Designing a minibinder for a Bacillales short-chain dehydrogenase

The target is a short-chain dehydrogenase from Bacillales, possibly just one domain of it. Its binding site combines an exposed strand with the face of a neighbouring helix. All structures and binding outcomes here come from computation, not measurement.

Target sequence: MDKTVVITGSNSGIGKAAAFRFAEEGYRVVMACRNLEKSKTVQQEIIKATNHPQIDLLALDISSFESIHRFHSYVNEAYPKIDILTIMQPF

Starting binder, 63 residues: MGLLIHVIIINGGKVRYIPIKLKDNDDYLPDSMEEIKKKLGITYYDTDEEIVNKIVDYVIKLA

Co-folded model of the target and the binder:
């Protein structure tokens, strides 16, 4: 049975590396990123490198309550369960 | 500066929260955060890739 992970900030740095690792482990990876254009490139890179097509890309700006609310509503409708949520918070 | 990684694991209604704080200067971590970094063997010298491998390996075991 497939498991689903949501990873914020997954188009670069530690978030990108985590997306690769979860994809290698067979997880459906939901990339939750602010810059969708850059993130589409990363999404395709992960699919190609891991041969794992279950890499989804969704818009999320963690500094915006409106973005968070819209993201939450969409995810609740589109994904029957989320097993892991990984939030990258720069400070 | 720094990165706070919030890992939330959802196991059939049981939620587990694993905060991991990565920064240049952090002497005031809670005991639970310090125990997690020690348990995972995360050190000052680890690369981003090594850190991620340690975190993901641990998280997958719990999920």
């Amino acid at each position: 049975m497939d498991k689903t992970v949501v990873i914020t900030g997954s188009n670069s740095g530690i978030g990108k590396a985590a997306a690769f690792r979860f994809a290698e482990e067979g997880y459906r990876v939901v990339m939750a990123c602010r810059n969708l254009e850059k993130s589409k490139t990363v999404q395709q890179e992960i699919i190609k490198a891991t041969n794992h097509p279950q890499i989804d890309l969704l818009a999320l700006d963690i500094s915006s309550f409106e973005s968070i609310h819209r993201f939450h509503s969409y995810v609740n409708e589109a994904y029957p369960k989320i097993d892991i949520l990984t939030i990258m918070q720069p400070f | 500066m720094g990165l706070l990684i919030h890992v939330i694991i959802i196991n059939g209604g049981k939620v587990r929260y694993i905060p991991i704080k990565l920064k240049d200067n952090d002497d005031y971590l809670p005991d639970s955060m310090e125990e997690i970094k020690k348990k995972l063997g995360i050190t000052y010298y680890d690369t981003d890739e090594e850190i991620v491998n340690k975190i993901v390996d641990y998280v997958i075991k719990l999920a």

At the start, the binder's first strand pairs with the target's backbone from D83 to F91, while its second helix covers target I14, A17, A18, R21 and F22. Mutations are always in the binder, and each design is built on and compared with the baseline, the best design so far.

1. What does I9→N/V59→P/I60→G do? It brings a large predicted loss, with no reliable bound structure. In the baseline, I9 only grazes target D83, but V59 rests on target I84 and I60 on target F22, E25 and Y27. Proline and glycine both destabilize helices, so they may undo this patch.

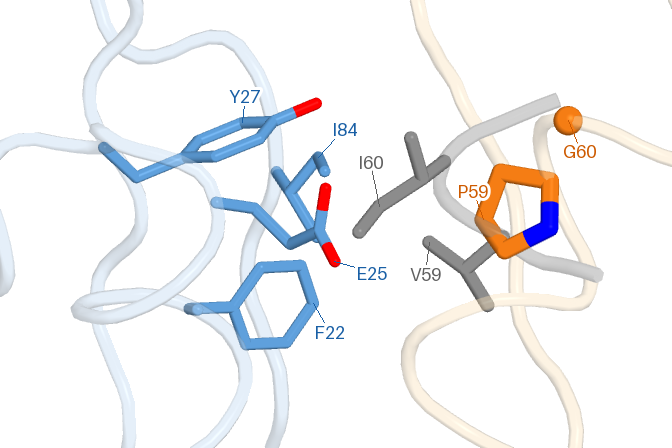
I60→G and V59→P overlaid on the earlier pose near target F22, E25, Y27 and I84, with old side chains gray, new ones orange and target residues blue. Dashes in these pictures mark polar contacts in a single prediction; the text counts only contacts that most of the models share.

2. How does L3→Q/I5→T/D48→Y fare? The modelled interaction gets much weaker, and its geometry becomes uncertain. L3 and I5 share target M88, while L3 and D48 touch target I14. Polar replacements on the strand plausibly suit this greasy surface poorly, though the tyrosine could also contribute.

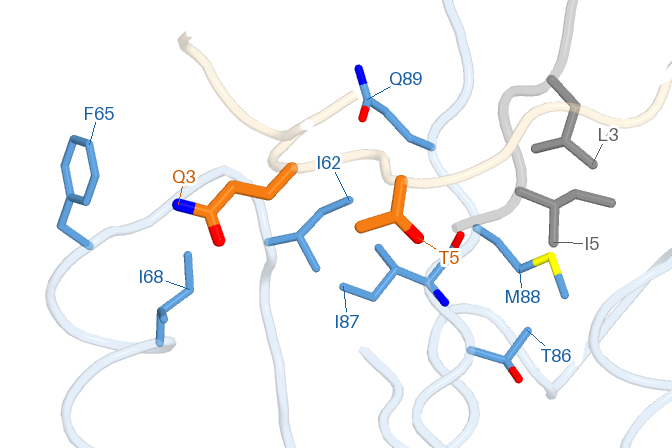
L3→Q and I5→T overlaid on the earlier pose near target T86, I87, M88 and Q89.

3. What comes of L3→I/V7→N/S32→Y? A predicted gain makes this the new baseline. I3 keeps target M88 but gives up leucine's other contacts. N7 hydrogen-bonds to target T86, which valine only brushed, and binder N53 settles against target R21. Position 32 stays off the interface. The new hydrogen bond is a plausible cause, but no mutation is tested alone.

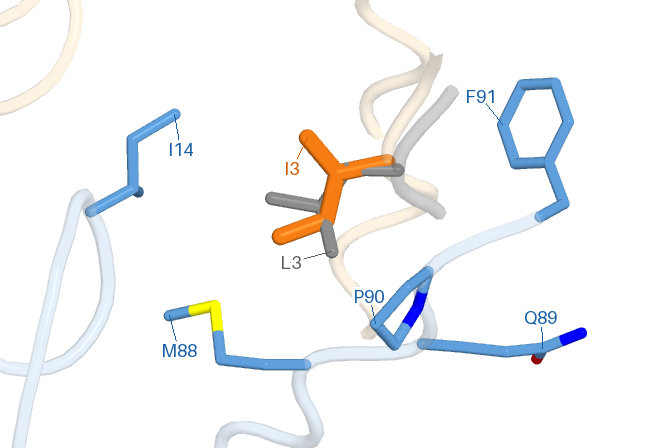
L3→I beside target I14, M88, Q89 and P90.

4. What happens with I8→Y/N53→E/A63→W? It is predicted to diminish binding sharply, leaving no trustworthy complex. I8 lies against target L85, N53 hydrogen-bonds to target R21, and A63 sits between target K3 and I84. Tryptophan may be too bulky for that spot.

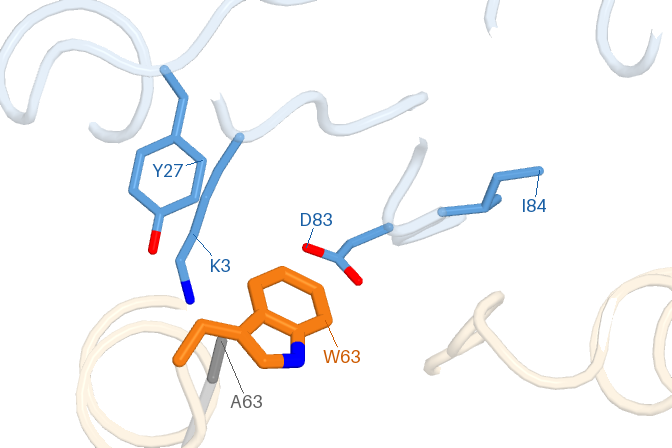
A63→W with target K3, Y27, D83 and I84.

5. And I8→Y by itself? Predicted binding is about the same, so the baseline stays. Tyrosine preserves the backbone bond and side-chain contact with target L85, though binder N53 eases off target R21. The previous loss therefore probably involves N53→E or A63→W.

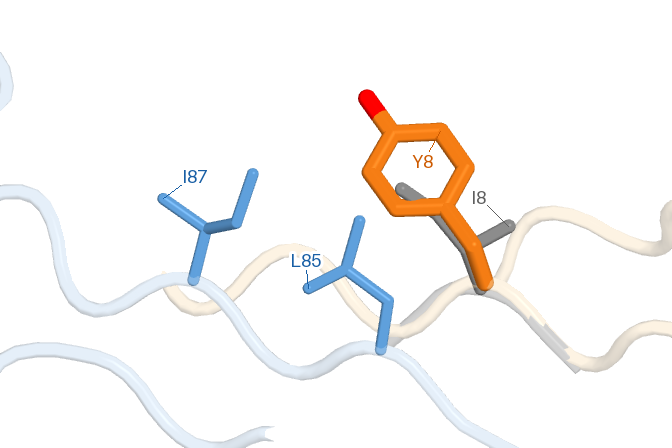
I8→Y beside target L85 and I87.

6. Where does I9→Q/I10→M/L22→Q lead? To a large predicted loss, without a dependable docking. I10 makes a backbone bond to target D83, while I9 and L22 hardly reach the target. Making those two polar might disturb the binder's own fold, but the contacts do not settle it.

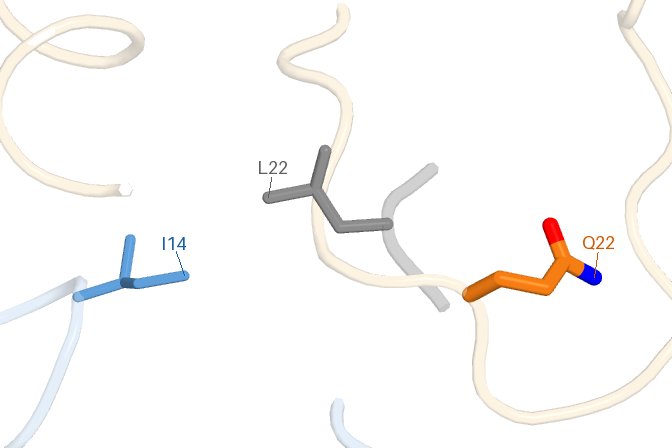
L22→Q overlaid on the earlier pose near target I14.

7. What is the effect of H6→Y? The modelled interaction gets far weaker. Tyrosine retains the backbone bond and packing with target I87 but loses histidine's hydrogen bond and packing with target Q89. Binder L4 also slips off Q89, and N53 loosens from target R21. The smaller ring, with its bonding nitrogens, seems to fit better here.

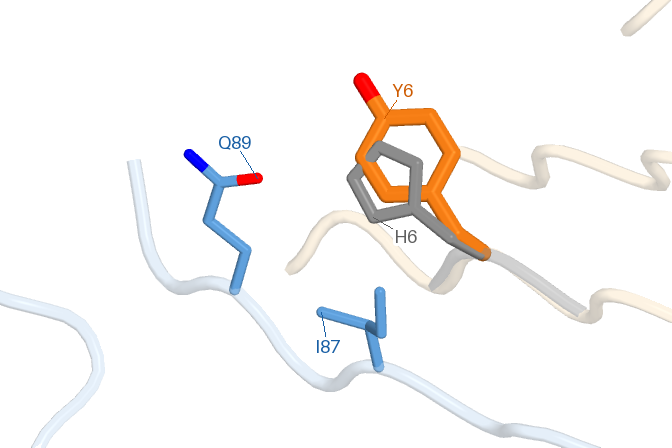
H6→Y with target I87 and Q89.

8. How about I10→F? It is predicted to boost binding and becomes the baseline. The backbone bond to target D83 remains, the ring now lies against that residue, and binder I9 comes into contact with target I84. The broader side chain probably seats this end of the strand more snugly.

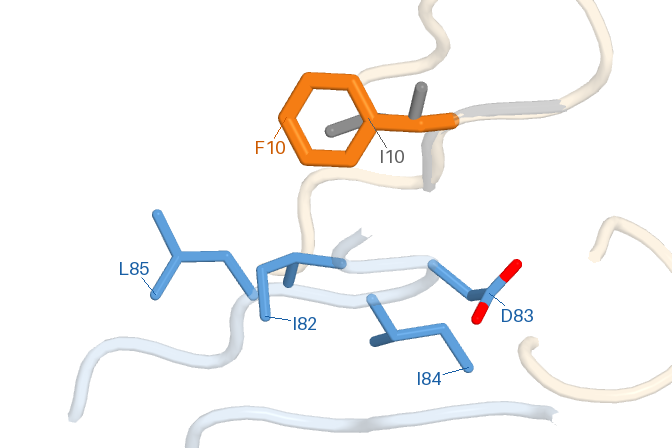
I10→F near target I82, D83, I84 and L85.

9. What does H6→D/I8→Y/L22→I yield? A predicted loss. D6 hydrogen-bonds to target Q89 but is apparently too short to cover target I87. Y8 maintains the contacts with target L85, I22 only skims target I14, and binder I9 leaves target I84. The missing histidine ring is a reasonable suspect.

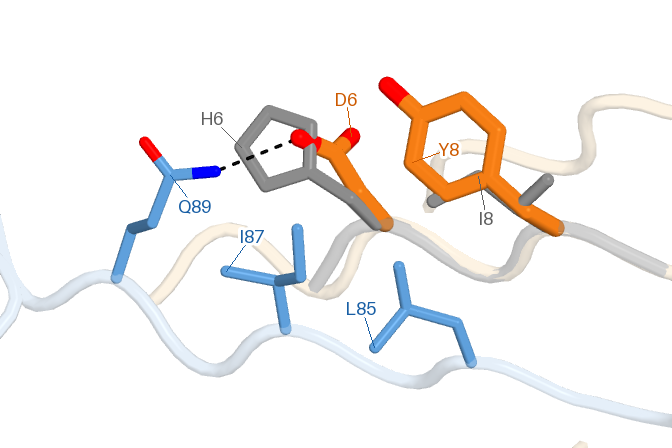
H6→D and I8→Y with target L85, I87 and Q89.

10. What does H6→D do alone? Predicted binding falls steeply, and no convincing complex forms. With the tyrosine result, this suggests that position 6 needs to both cover target I87 and bond to target Q89. Why aspartate did less harm in the previous combination is unclear.

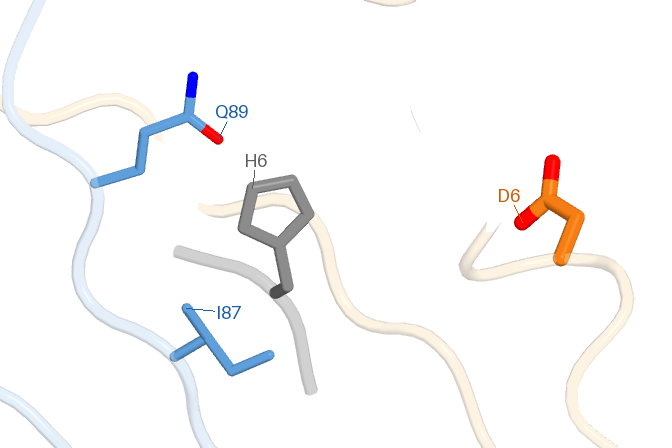
H6→D overlaid on the earlier pose near target I87 and Q89.

11. How does L4→N play out? The predicted loss is large, and the binder's placement is unresolved. L4 pairs its backbone with target Q89 and leans on both Q89 and F91. Asparagine is similar in size but polar and less suited to strands, so it likely weakens both roles.

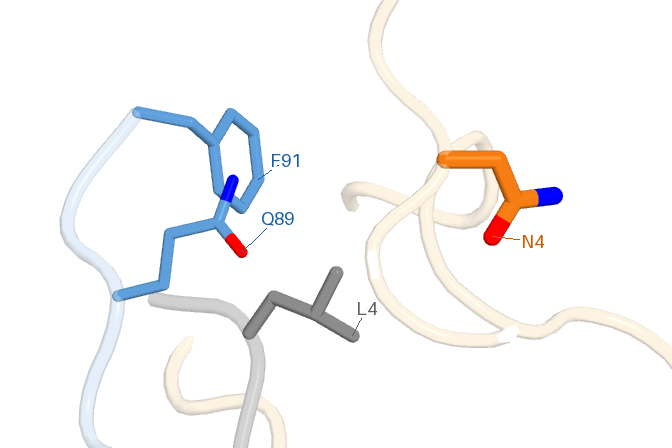
L4→N overlaid on the earlier pose near target Q89 and F91.

12. What follows from I8→Y/V52→L/V56→I? Predicted binding is essentially unchanged, and the baseline stands. Y8 and I56 keep their predecessors' partners, while L52 holds target I14, A17 and A18 but releases R21. Binder L22 gains contact with I14, whereas I9, D48 and N53 lose interactions. The target's helix seems to tolerate slightly larger hydrophobic groups.

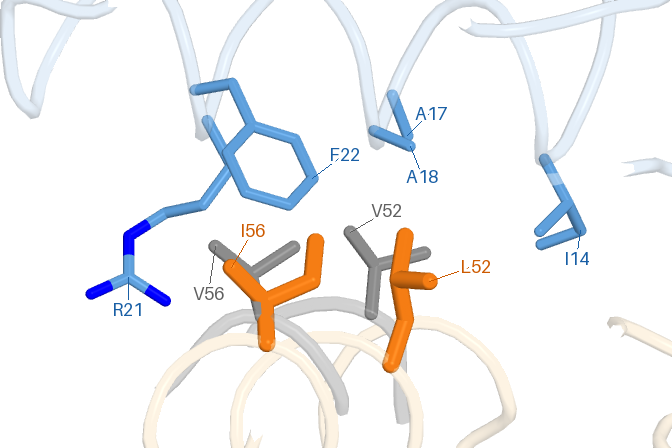
V52→L and V56→I against target I14, A17, A18, R21 and F22.

13. What about G2→N/H6→D/V56→I? The modelled interaction weakens greatly, with no credible binding mode. G2 pairs with the backbone of target F91, and V56 covers target A18, R21 and F22. Removing H6 from target I87 and Q89 is the likeliest cause, since H6→D was so costly alone.

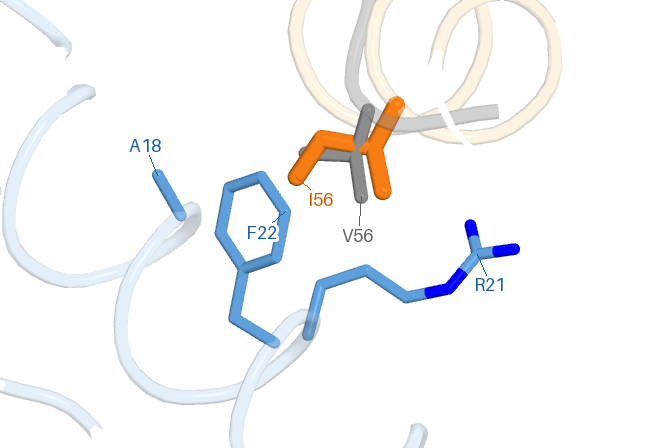
V56→I near target A18, R21 and F22.

14. How does G2→N/V15→T/V56→I compare? It is predicted to diminish binding. N2 adds side-chain contact with target F91, binder M1 reaches target I14, and binder D57 moves away from the like-charged target E25. However, binder L4 loses target F91 and I9 loses target I84. I56 keeps the same partners and T15 stays clear of the target, so the contacts offer no clear explanation.

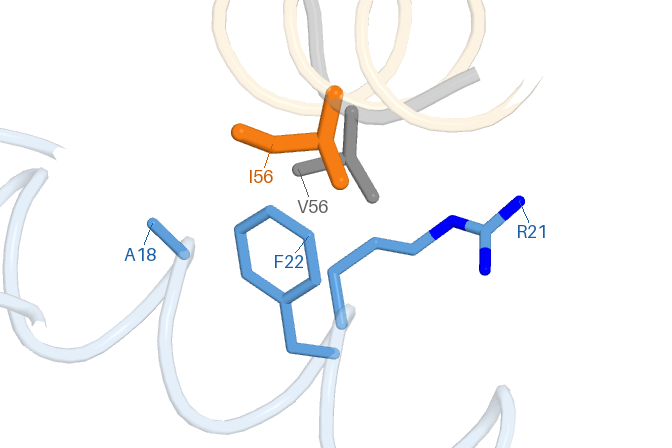
V56→I beside target A18, R21 and F22.

15. What results from H6→D/I8→Y/V52→L? A large predicted loss, with no well-defined complex. The mutations at position 8, beside target L85, and position 52, on the target's helix, were tolerated in design 12. Suspicion again falls on losing histidine's fit with target I87 and Q89.

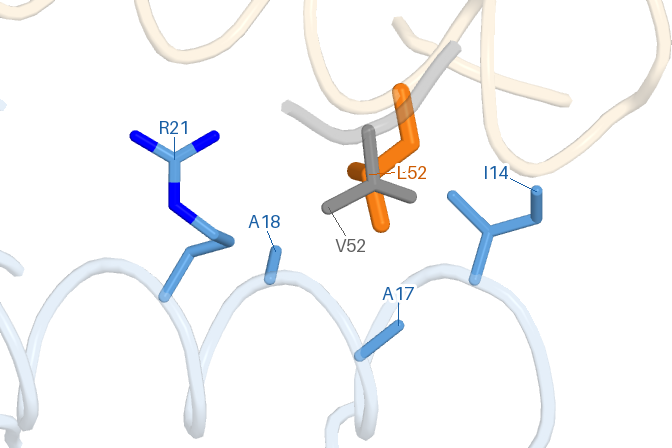
V52→L near target I14, A17, A18 and R21.

16. What does E49→L do? Predicted binding stays about level, and the mutation is not kept. Neither side chain makes lasting contact with the target, so the added hydrophobic surface presumably has nothing to cover.

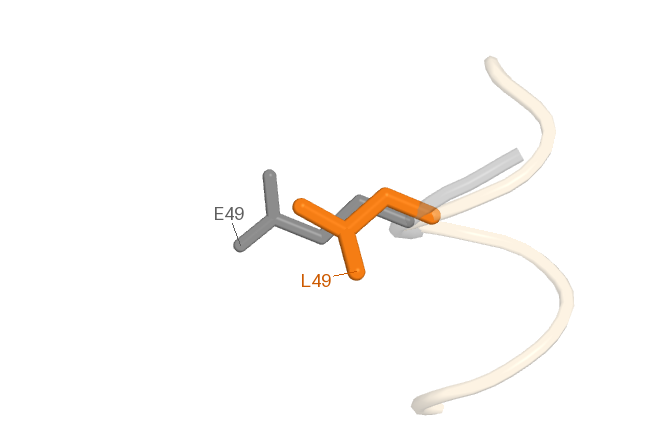
E49→L, with no target residue close enough to draw.

17. How does I3→A/F10→D/A63→F turn out? The modelled interaction is much weaker and its arrangement doubtful. Alanine has less reach toward target M88, aspartate replaces the ring beside target D83 with a like charge, and phenylalanine may crowd target K3 and I84. Any of these could contribute.

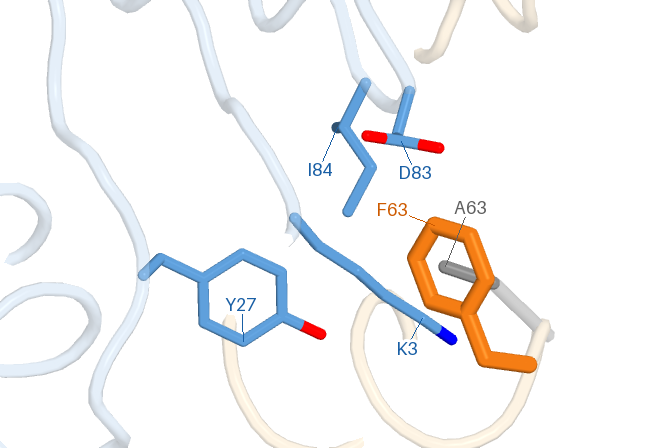
A63→F with target K3, Y27, D83 and I84.

18. What becomes of N7→R/I8→H/F10→L? It suffers a large predicted loss and finds no reliable position. The mutations replace the hydrogen-bond partner of target T86, put a polar ring by target L85, and remove the aromatic ring beside target D83. Their separate effects are unknown.

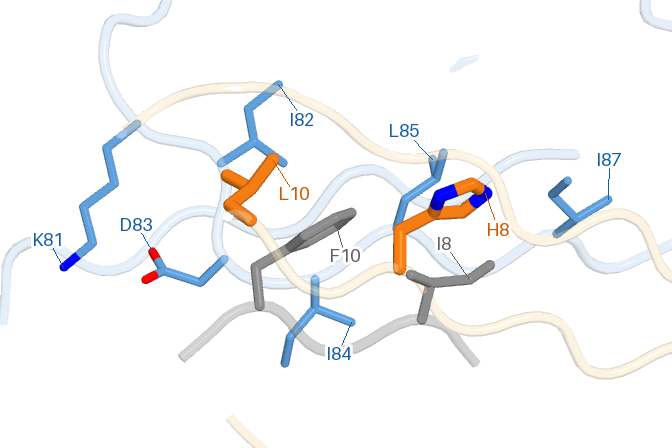
I8→H and F10→L near target D83, I84, L85 and I87.

19. What does G2→N/L22→I/V52→L give? A predicted gain, so it becomes the baseline. N2 keeps the backbone bond to target F91 and adds side-chain contact, while binder M1 meets target I14. L52 covers target I14, A17 and A18 but not R21, and I22 remains peripheral. Binder L4, D48 and V56 each shed some contact. All three mutations appeared earlier in designs that did not improve, so the benefit may depend on the combination.

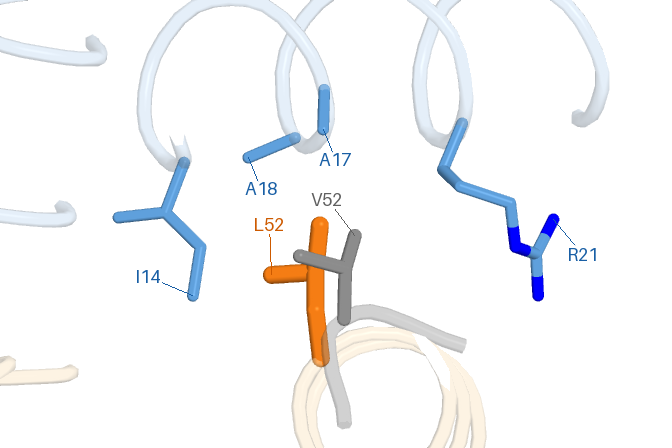
V52→L against target I14, A17, A18 and R21.

Design 19 is the best overall, with a confidently modelled interface and a large predicted gain over the start. It carries G2→N/L3→I/V7→N/I10→F/L22→I/S32→Y/V52→L.

Final sequence: MNILIHNIIFNGGKVRYIPIKIKDNDDYLPDYMEEIKKKLGITYYDTDEEILNKIVDYVIKLA

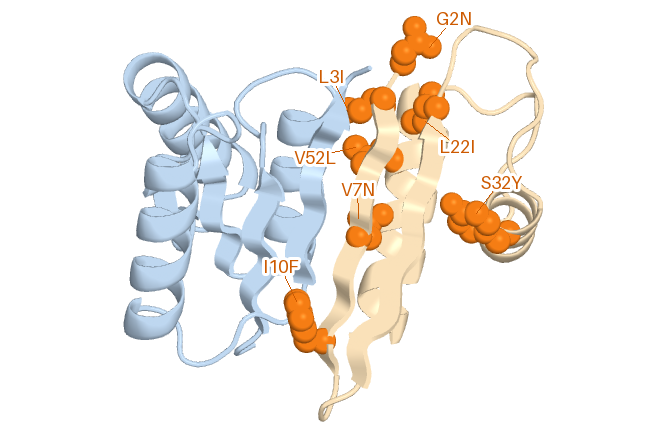
The final complex, with the target pale blue, the binder pale orange and side chains that differ from the start as orange spheres.

So what does this target want? The predictions favor a binder strand whose positions 2, 4, 6, 8 and 10 pair with the backbone of target F91, Q89, I87, L85 and D83. Single mutations give the firmest guidance: leucine at 4, histidine at 6 to cover I87 and bond to Q89, and phenylalanine at 10. Position 8 accepts isoleucine or tyrosine. Combined mutations suggest hydrophobic side chains at 3 and 5 for target M88, and asparagine at 7 for target T86.

On the binder's helix, the favored design places aliphatic side chains at 52, 56, 59 and 60 over the target's helix and I84, with N53 and D57 engaging target R21. The predictions argue against asparagine at 4 and tyrosine or aspartate at 6. Less certainly, since these were tested only in combination, they disfavor helix breakers at 59 and 60, aspartate at 10 and bulky rings at 63.